# Reading a nanobody interface, mutation by mutation

We start with a nanobody that rests its binding loops against the target's strands and nearby loops, while its framework leans on a helix. The target is an integron gene cassette protein from Lysobacter.

Here is the target: MNLRTAALTLLFVTGAAGAEAPAKVAADSYGLSKEQAVEVCKPRGEHEYLARLVCPDSEHATFERSGNFGERTPLPDDLSDDATNRLIEDMMGYKALQPGEADYHIVDGYEVACGETKIRVYLDMYHCDAPRPTRAPAGFSIIN

And here is the starting nanobody: EVQLVESGGGLVQAGGSLRLSCVASGIDLGIYSMAWYRQPPGNERDWVATILISGIRYADSVKGRFTVSRDNAKNTLYLQMNSLEPEDTATYYCWDFYHQIWGQGTLVTVSS

The two are predicted to dock like this:
Amino acid sequence: MNLRTAALTLLFVTGAAGAEAPAKVAADSYGLSKEQAVEVCKPRGEHEYLARLVCPDSEHATFERSGNFGERTPLPDDLSDDATNRLIEDMMGYKALQPGEADYHIVDGYEVACGETKIRVYLDMYHCDAPRPTRAPAGFSIIN
Amino acid sequence: EVQLVESGGGLVQAGGSLRLSCVASGIDLGIYSMAWYRQPPGNERDWVATILISGIRYADSVKGRFTVSRDNAKNTLYLQMNSLEPEDTATYYCWDFYHQIWGQGTLVTVSS
């Protein structure tokens, strides 16, 4: 089955076809955009989450890290050298964000394969203060 | 396997210039977020510069003297160091956020 089935599951808007929607609702891109990265704890949490994803054809998804995609939120122009260095050191050590801390951390991307179809899933591994996520990105199911 | 190899270090007179290279082998995407650090003899590693997708940031001690650039086709990050001072003496390292690895370092010695 083609990848467009995954795109259909991105639609959380229930507006009627052919009629003007009464209010615009932004497309939900959970796990499919940097801004809506799946929030997990440390590299183990990334791999744990990805291993729970199931492809539309009920086959196991495979995954491979594809890179980093920059900071979750742009760094302020006036961030001090000390604060910048601490941020980098924290990311190097996998230190999680504290509650209320602004999230300037690097977002990871994984290529998740369903047969020959590849979908990039974005993860932010610096969130250790919440339960593990149970929601799948559009186009996947998840074993919980 | 992914590796980082720094080169271009050496002995230079104060006021001189050097260009360091950090060659990454492996995949292209790991280059976009990297950092330069340096470790002066007998001291802890100090941050020098970070290249992010949003831009490049420099430590105050090197602003205006050091410039980061890159050649994505060669997976190479450069550190151009001008107006070198004895306090710039250190082993210089690059760090790859994607693979979470350091290079082996290249020694820069600035004589007065």
């Amino acid at each position: 089955m083609n990848l467009r089935t995954a795109a259909l599951t991105l639609l959380f808007v229930t507006g009627a076809a052919g009629a003007e929607a009464p209010a615009k609702v932004a497309a939900d891109s959970y796990g499919l955009s940097k801004e809506q990265a799946v929030e997990v704890c440390k590299p183990r949490g990334e791999h744990e989450y990805l291993a729970r994803l199931v492809c539309p054809d009920s086959e196991h998804a495979t995954f491979e890290r594809s890179g980093n995609f920059g900071e979750r939120t742009p760094l302020p122009d006036d961030l001090s050298d000390d604060a910048t260095n601490r941020l980098i050191e924290d990311m190097m050590g996998y230190k999680a964000l504290q509650p209320g801390e602004a999230d300037y951390h690097i977002v990871d991307g994984y290529e998740v394969a369903c047969g020959e179809t590849k979908i990039r899933v974005y993860l932010d591994m610096y969130h250790c203060d919440a339960p593990r996520p149970t929601r799948a990105p559009a186009g996947f199911s998840i074993i919980n | 396997e992914v590796q980082l190899v720094e080169s271009g270090g050496g002995l230079v007179q104060a006021g001189g210039s050097l260009r360091l290279s950090c060659v990454a082998s492996g995949i292209d995407l790991g280059i976009y977020s990297m950092a330069w650090y340096r470790q002066p003899p007998g001291n802890e590693r100090d941050w020098v510069a970070t290249i992010l997708i949003s831009g490049i940031r420099y430590a105050d001690s090197v602003k205006g003297r050091f410039t980061v650039s890159r050649d994505n086709a060669k997976n190479t990050l450069y550190l151009q160091m001008n107006s070198l001072e004895p306090e710039d003496t250190a082993t210089y390292y690059c760090w790859d956020f994607y693979h979470q690895i350091w290079g082996q370092g290249t020694l820069v010695t600035v004589s007065s």

Every structure and binding outcome we discuss is a computer prediction, not a measurement. Residues are numbered sequentially along each chain, without an antibody scheme.

The nanobody's framework residues Y37, W47 and W102 cover the target helix running through D81, I88 and M92. CDR1 reaches the target's N68, and CDR2 lies along its F69, E71 and L75. In CDR3, F97 sits against the target's I88, M91 and I106, and Y98 against its R65 to G67. Each design is made from the best one so far, the current lead, and compared with it.

## 1. Positions 33 and 54

We begin with two mutations in the nanobody, S to G at position 33 and S to A at position 54. These serines hydrogen-bond to the target's N68 and E71, respectively.

Predicted affinity decreases. No reliable pose emerges, so we can only suspect that a lost hydroxyl, or glycine's flexibility, is responsible.

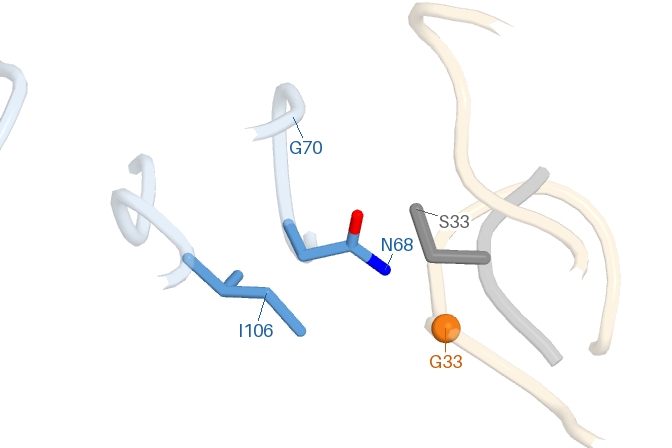
S to G at position 33, with the old side chain in gray, the new residue in orange, and target N68, G70 and I106 in blue. Only one of the repeated predictions is pictured each time, with dashes for its possible hydrogen bonds; the text goes by what most predictions agree on, which may be fewer bonds.

## 2. Positions 33 and 52

Now take S to D at position 33 with L to G at position 52. The serine bonds to the target's N68, and the leucine rests on its L75.

This design is expected to be a weaker binder, so we keep the starting sequence. Its placement is too uncertain for contacts to explain why.

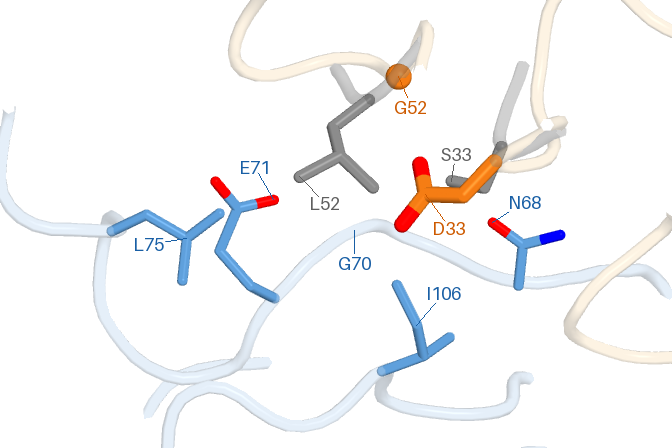
S to D at position 33 and L to G at position 52, overlaid on the earlier pose near target N68, E71 and L75.

## 3. Positions 52 and 59

Here we have L to N at position 52 and A to K at position 59. The leucine touches the target's L75, while the alanine only grazes its D81.

Predicted affinity increases greatly, and this becomes the current lead. N52 hydrogen-bonds to the target's E71, and K59 lies against its D81. The pose also shifts, pairing the backbone of nanobody I31 with that of target N68. Better polar matching to these acidic residues may help, but we cannot separate the mutations from each other or from the shift.

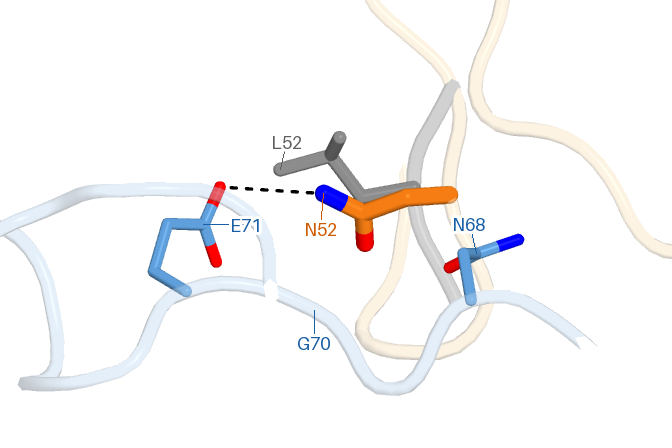
L to N at position 52 near target N68, G70 and E71, with the old binder overlaid on the new pose.

## 4. Positions 31 and 98

Consider I to M at position 31 and Y to N at position 98. I31 bonds through its backbone to the target's R65 and N68. Y98 now nestles among target P43, R65, D108 and M125, hydrogen-bonding to E46 and Y110.

The result is expected to be a much weaker binder, and it has no dependable pose. Asparagine is plausibly too short to fill the tyrosine's site, though the methionine may contribute.

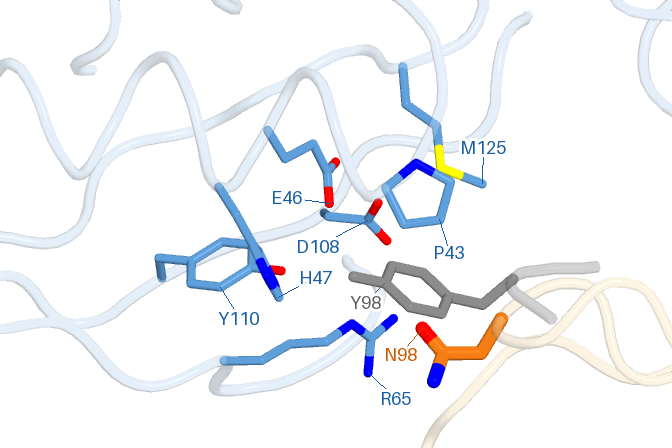
Y to N at position 98, overlaid on the earlier pose among target P43, E46, R65 and Y110.

## 5. Positions 33 and 52

This design combines S to D at position 33 with N to S at position 52. S33 bonds to the target's N68 and touches its I106, while N52 bonds to its E71.

Predicted affinity decreases sharply. Without a trustworthy pose, we can only guess that a charge is unwelcome beside I106, or that serine falls short of E71.

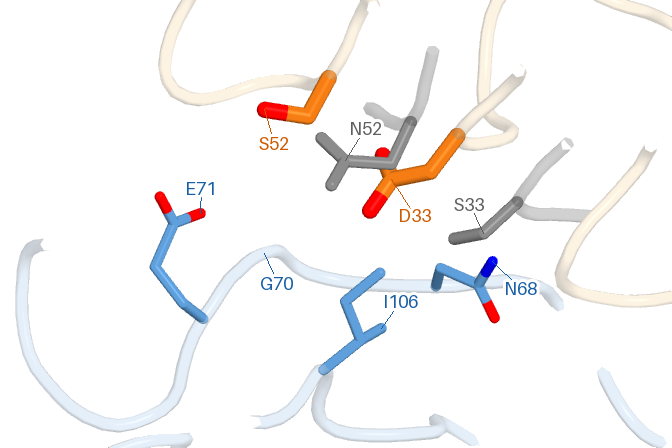
S to D at position 33 and N to S at position 52, with target N68, E71 and I106.

## 6. Positions 32 and 59

Next come Y to D at position 32 and K to R at position 59. The tyrosine leans on the target's R65, and the lysine on its D81.

We expect a stronger binder, and both mutations enter the current lead. D32 forms a salt bridge with R65, and R59 forms one with D81. Charge complementarity is the likely reason, although this comparison cannot tell us which pairing matters.

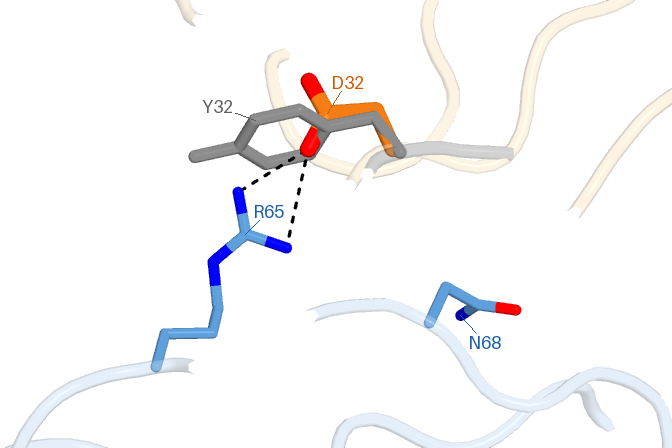
Y to D at position 32, beside target R65 and N68.

## 7. Positions 97 and 98

In CDR3 we have F to Y at position 97 and Y to W at position 98. F97 contacts the target's I88 and I106. Y98 fills its site beside target R65, here bonding to H47 and Y110.

There is a large decrease in predicted affinity. Y97 touches the target's M91 in place of I88, and W98 keeps similar packing but loses the bonds to H47 and Y110. The cost could come from adding a hydroxyl in a greasy spot, removing one from a polar spot, or both.

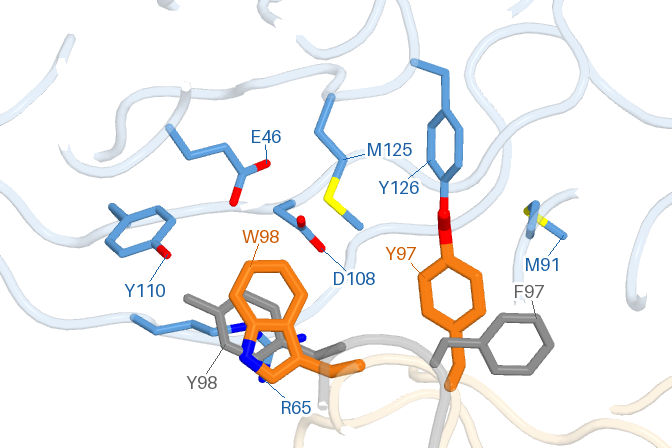
F to Y at position 97 and Y to W at position 98, with target E46, R65, M91 and Y110.

## 8. Position 53

Here is a single mutation, I to Y at position 53. The isoleucine, in CDR2, lies along the target strand at G67, N68 and F69.

Predicted affinity increases, and we carry Y53 forward in the current lead. It stays against N68 and F69, and its backbone now hydrogen-bonds to N68. The backbone of nanobody I31 gains a bond there too. Perhaps the aromatic ring seats both loops more snugly against the strand.

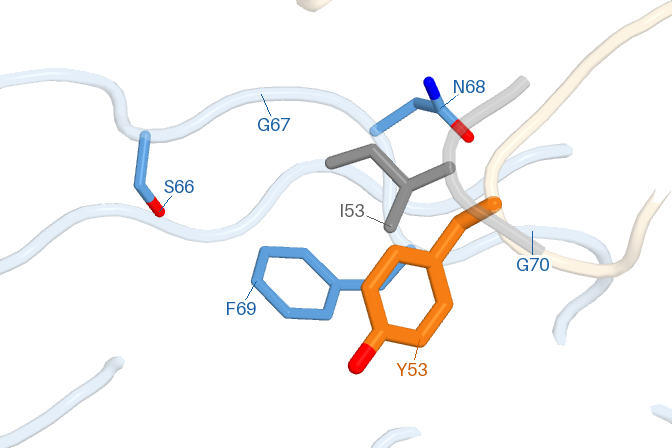
I to Y at position 53, along target S66 to G70.

## 9. Positions 57 and 98

Now pair R to Y at position 57 with Y to F at position 98. R57 touches the target's L75 and bonds to its T84. Y98 hydrogen-bonds to target E46, H47 and Y110.

This one is expected to be a far weaker binder, and it cannot be placed with confidence. Phenylalanine lacks only tyrosine's hydroxyl, which makes that group a suspect, but losing the arginine could matter too.

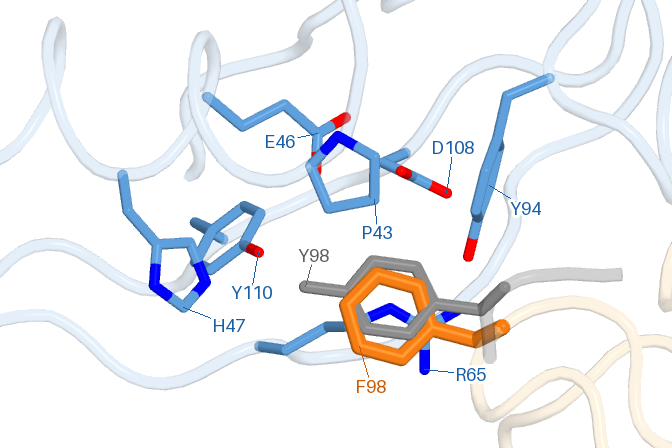
Y to F at position 98, among target E46, H47, R65 and Y110.

## 10. Positions 33 and 98

Take S to L at position 33 and Y to D at position 98. The serine sits against the target's N68 and I106, and the tyrosine reaches its E46, H47 and Y110.

Predicted affinity decreases steeply. D98 makes a salt bridge with target R65 and bonds to N68, but gives up the tyrosine's other partners. L33 retains I106, while nanobody I31 loses its backbone bonds to N68. The new charge pair apparently cannot repay those losses.

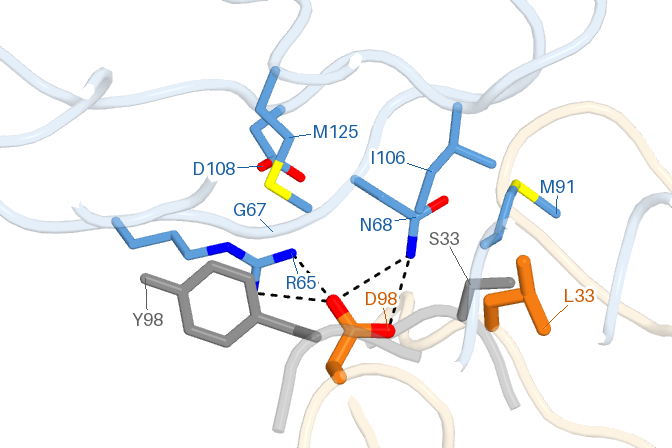
S to L at position 33 and Y to D at position 98, with target R65, N68 and I106.

## 11. Positions 59 and 100

The mutations here are R to A at position 59 and Q to N at position 100. R59 pairs with the target's D81. Q100 bonds to the backbone of target M91 and touches M92 and Y94.

Predicted affinity is essentially unchanged, and the current lead stays. A59 hardly reaches D81, and N100 bonds to the backbone of M92 instead. Neither original side chain seems essential, unless their effects cancel.

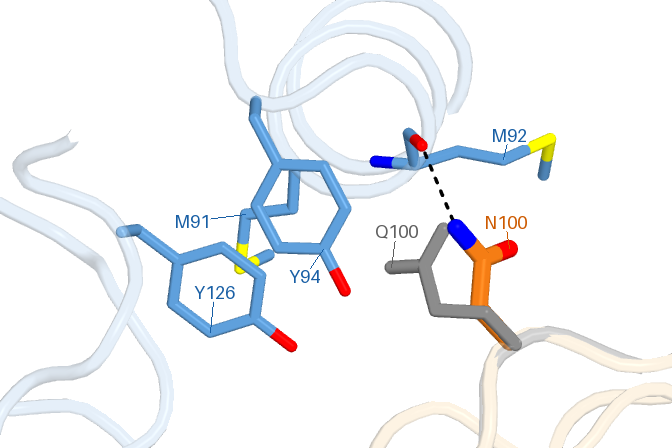
Q to N at position 100, near target M91, M92 and Y94.

## 12. Positions 53 and 57

In CDR2 we have Y to W at position 53 and R to K at position 57. Y53 contacts the target's N68 and F69, and R57 its L75 and T84.

The design is expected to be a weaker binder. W53 keeps F69 but loses N68, backbone bond included. K57 still touches L75 and T84, without the hydrogen bond. Either missing bond might explain the decline.

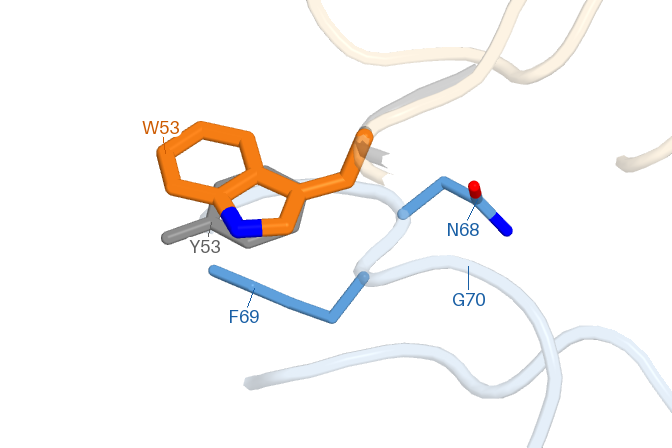
Y to W at position 53, with target N68, F69 and G70.

## 13. Position 95

What about W to L at position 95? This CDR3 tryptophan rests on M92 in the target helix.

We expect about the same affinity, so the current lead keeps its tryptophan. Leucine also reaches M92, suggesting that a smaller hydrophobic side chain is enough here.

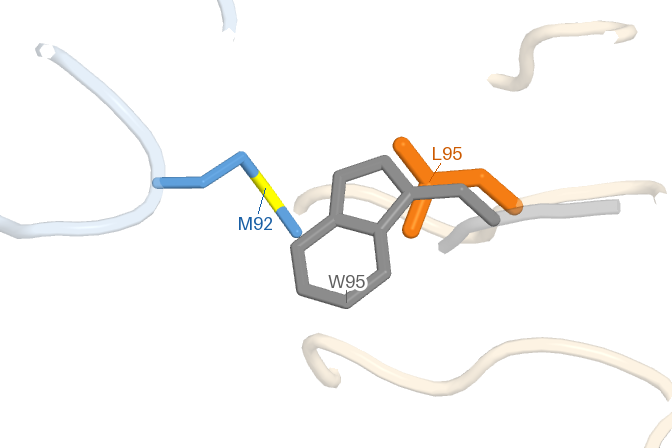
W to L at position 95, beside target M92.

## 14. Position 98

Now consider Y to R at position 98, on its own. The tyrosine's neighbors on the target include acidic E46 and D108, along with H47, R65, Y110 and M125.

A much weaker binder is expected. Arginine forms salt bridges with E46 and D108 and bonds to Y110, but it loses H47 and M125 and brings positive charge close to R65. The site seems to prefer a neutral aromatic ring with a polar tip, despite its acidic residues.

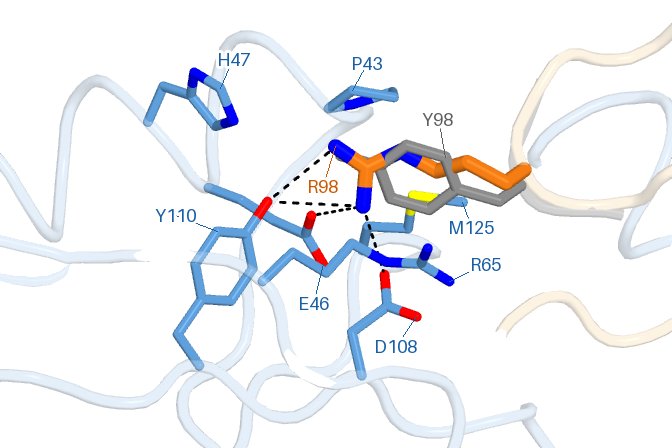
Y to R at position 98, among target E46, R65, D108 and Y110.

## 15. Position 59

This design carries only R to A at position 59, where the arginine makes a salt bridge with the target's D81.

Predicted affinity holds roughly steady, and R59 stays in the current lead. Alanine scarcely contacts D81, so the bridge looks dispensable. That points toward D32 as the source of the gain in design 6, though D32 is never tested alone.

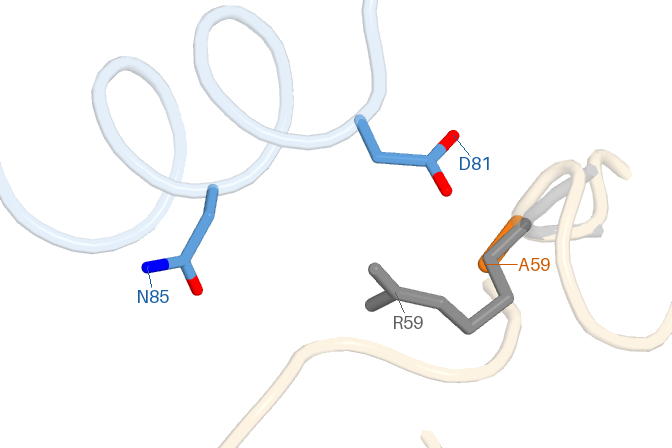
R to A at position 59, near target D81 and N85.

## 16. Positions 50 and 97

Here we combine T to I at position 50 with F to Y at position 97. T50 just brushes the target's I88, while F97 sits against its I88, M91 and I106.

Predicted affinity decreases. I50 makes fuller contact with I88, but Y97 loses M91. As in design 7, a hydroxyl may suit this hydrophobic patch poorly, although neither design isolates it.

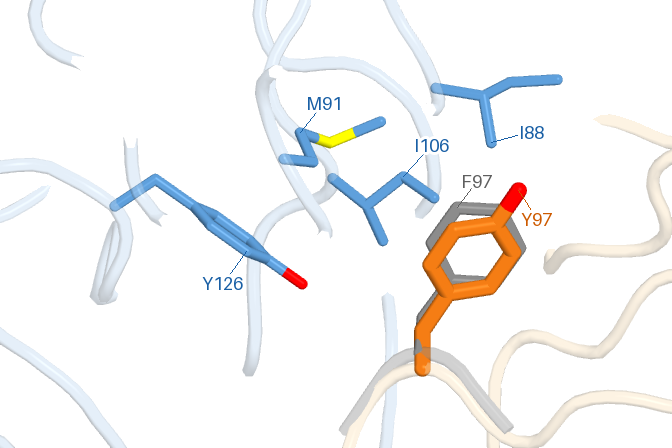
F to Y at position 97, with target I88, M91 and I106.

## 17. Position 54

Take S to A at position 54, where the serine hydrogen-bonds to the target's E71.

Predicted affinity stays about level, and the current lead is retained. Alanine makes only glancing contact with target G70 and E71, so nanobody N52 may be partner enough for E71. This casts suspicion on the glycine in design 1, although that design lacks N52.

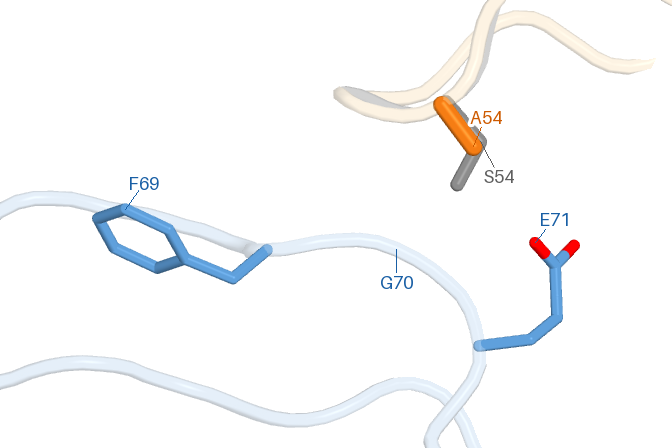
S to A at position 54, beside target F69, G70 and E71.

## What this target wants

The best design overall is design 8, which is expected to be a much stronger binder than the start. It carries Y to D at position 32, L to N at position 52, I to Y at position 53 and, by way of lysine, A to R at position 59. Its interface is predicted with confidence.

Here is its sequence: EVQLVESGGGLVQAGGSLRLSCVASGIDLGIDSMAWYRQPPGNERDWVATINYSGIRYRDSVKGRFTVSRDNAKNTLYLQMNSLEPEDTATYYCWDFYHQIWGQGTLVTVSS

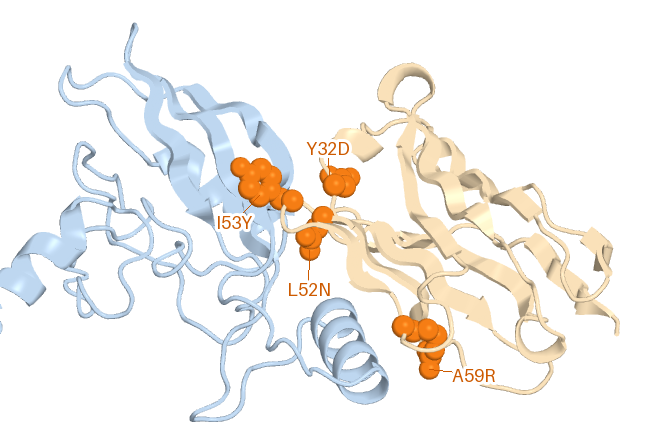
The whole final complex, with the target in pale blue, the nanobody in pale orange, and the side chains that differ from the start as orange spheres.

Above all, the predictions favor keeping tyrosine at nanobody position 98, with its ring against the target's P43, R65 and M125 and hydrogen bonds to E46, H47 and Y110. Every design that replaces it fares far worse, although only arginine is tested alone.

Along the target strand, they favor backbone bonds to N68 from nanobody positions 31 and 53, with tyrosine at 53. On the evidence of paired mutations, they also favor an acidic residue at 32 facing target R65, asparagine at 52 facing E71, and a small serine at 33. Against the helix, they favor phenylalanine at 97 on the hydrophobic patch and arginine at 57 bonding to T84. The framework aromatics also cover this helix, but are never varied.

Positions 54 and 59 tolerate alanine, 95 tolerates leucine, and 100 appears to accept asparagine. The changes to avoid are replacing Y98 and, less certainly, altering S33, adding a hydroxyl at 97, or giving up the hydrogen bonds made at 52, 53 and 57.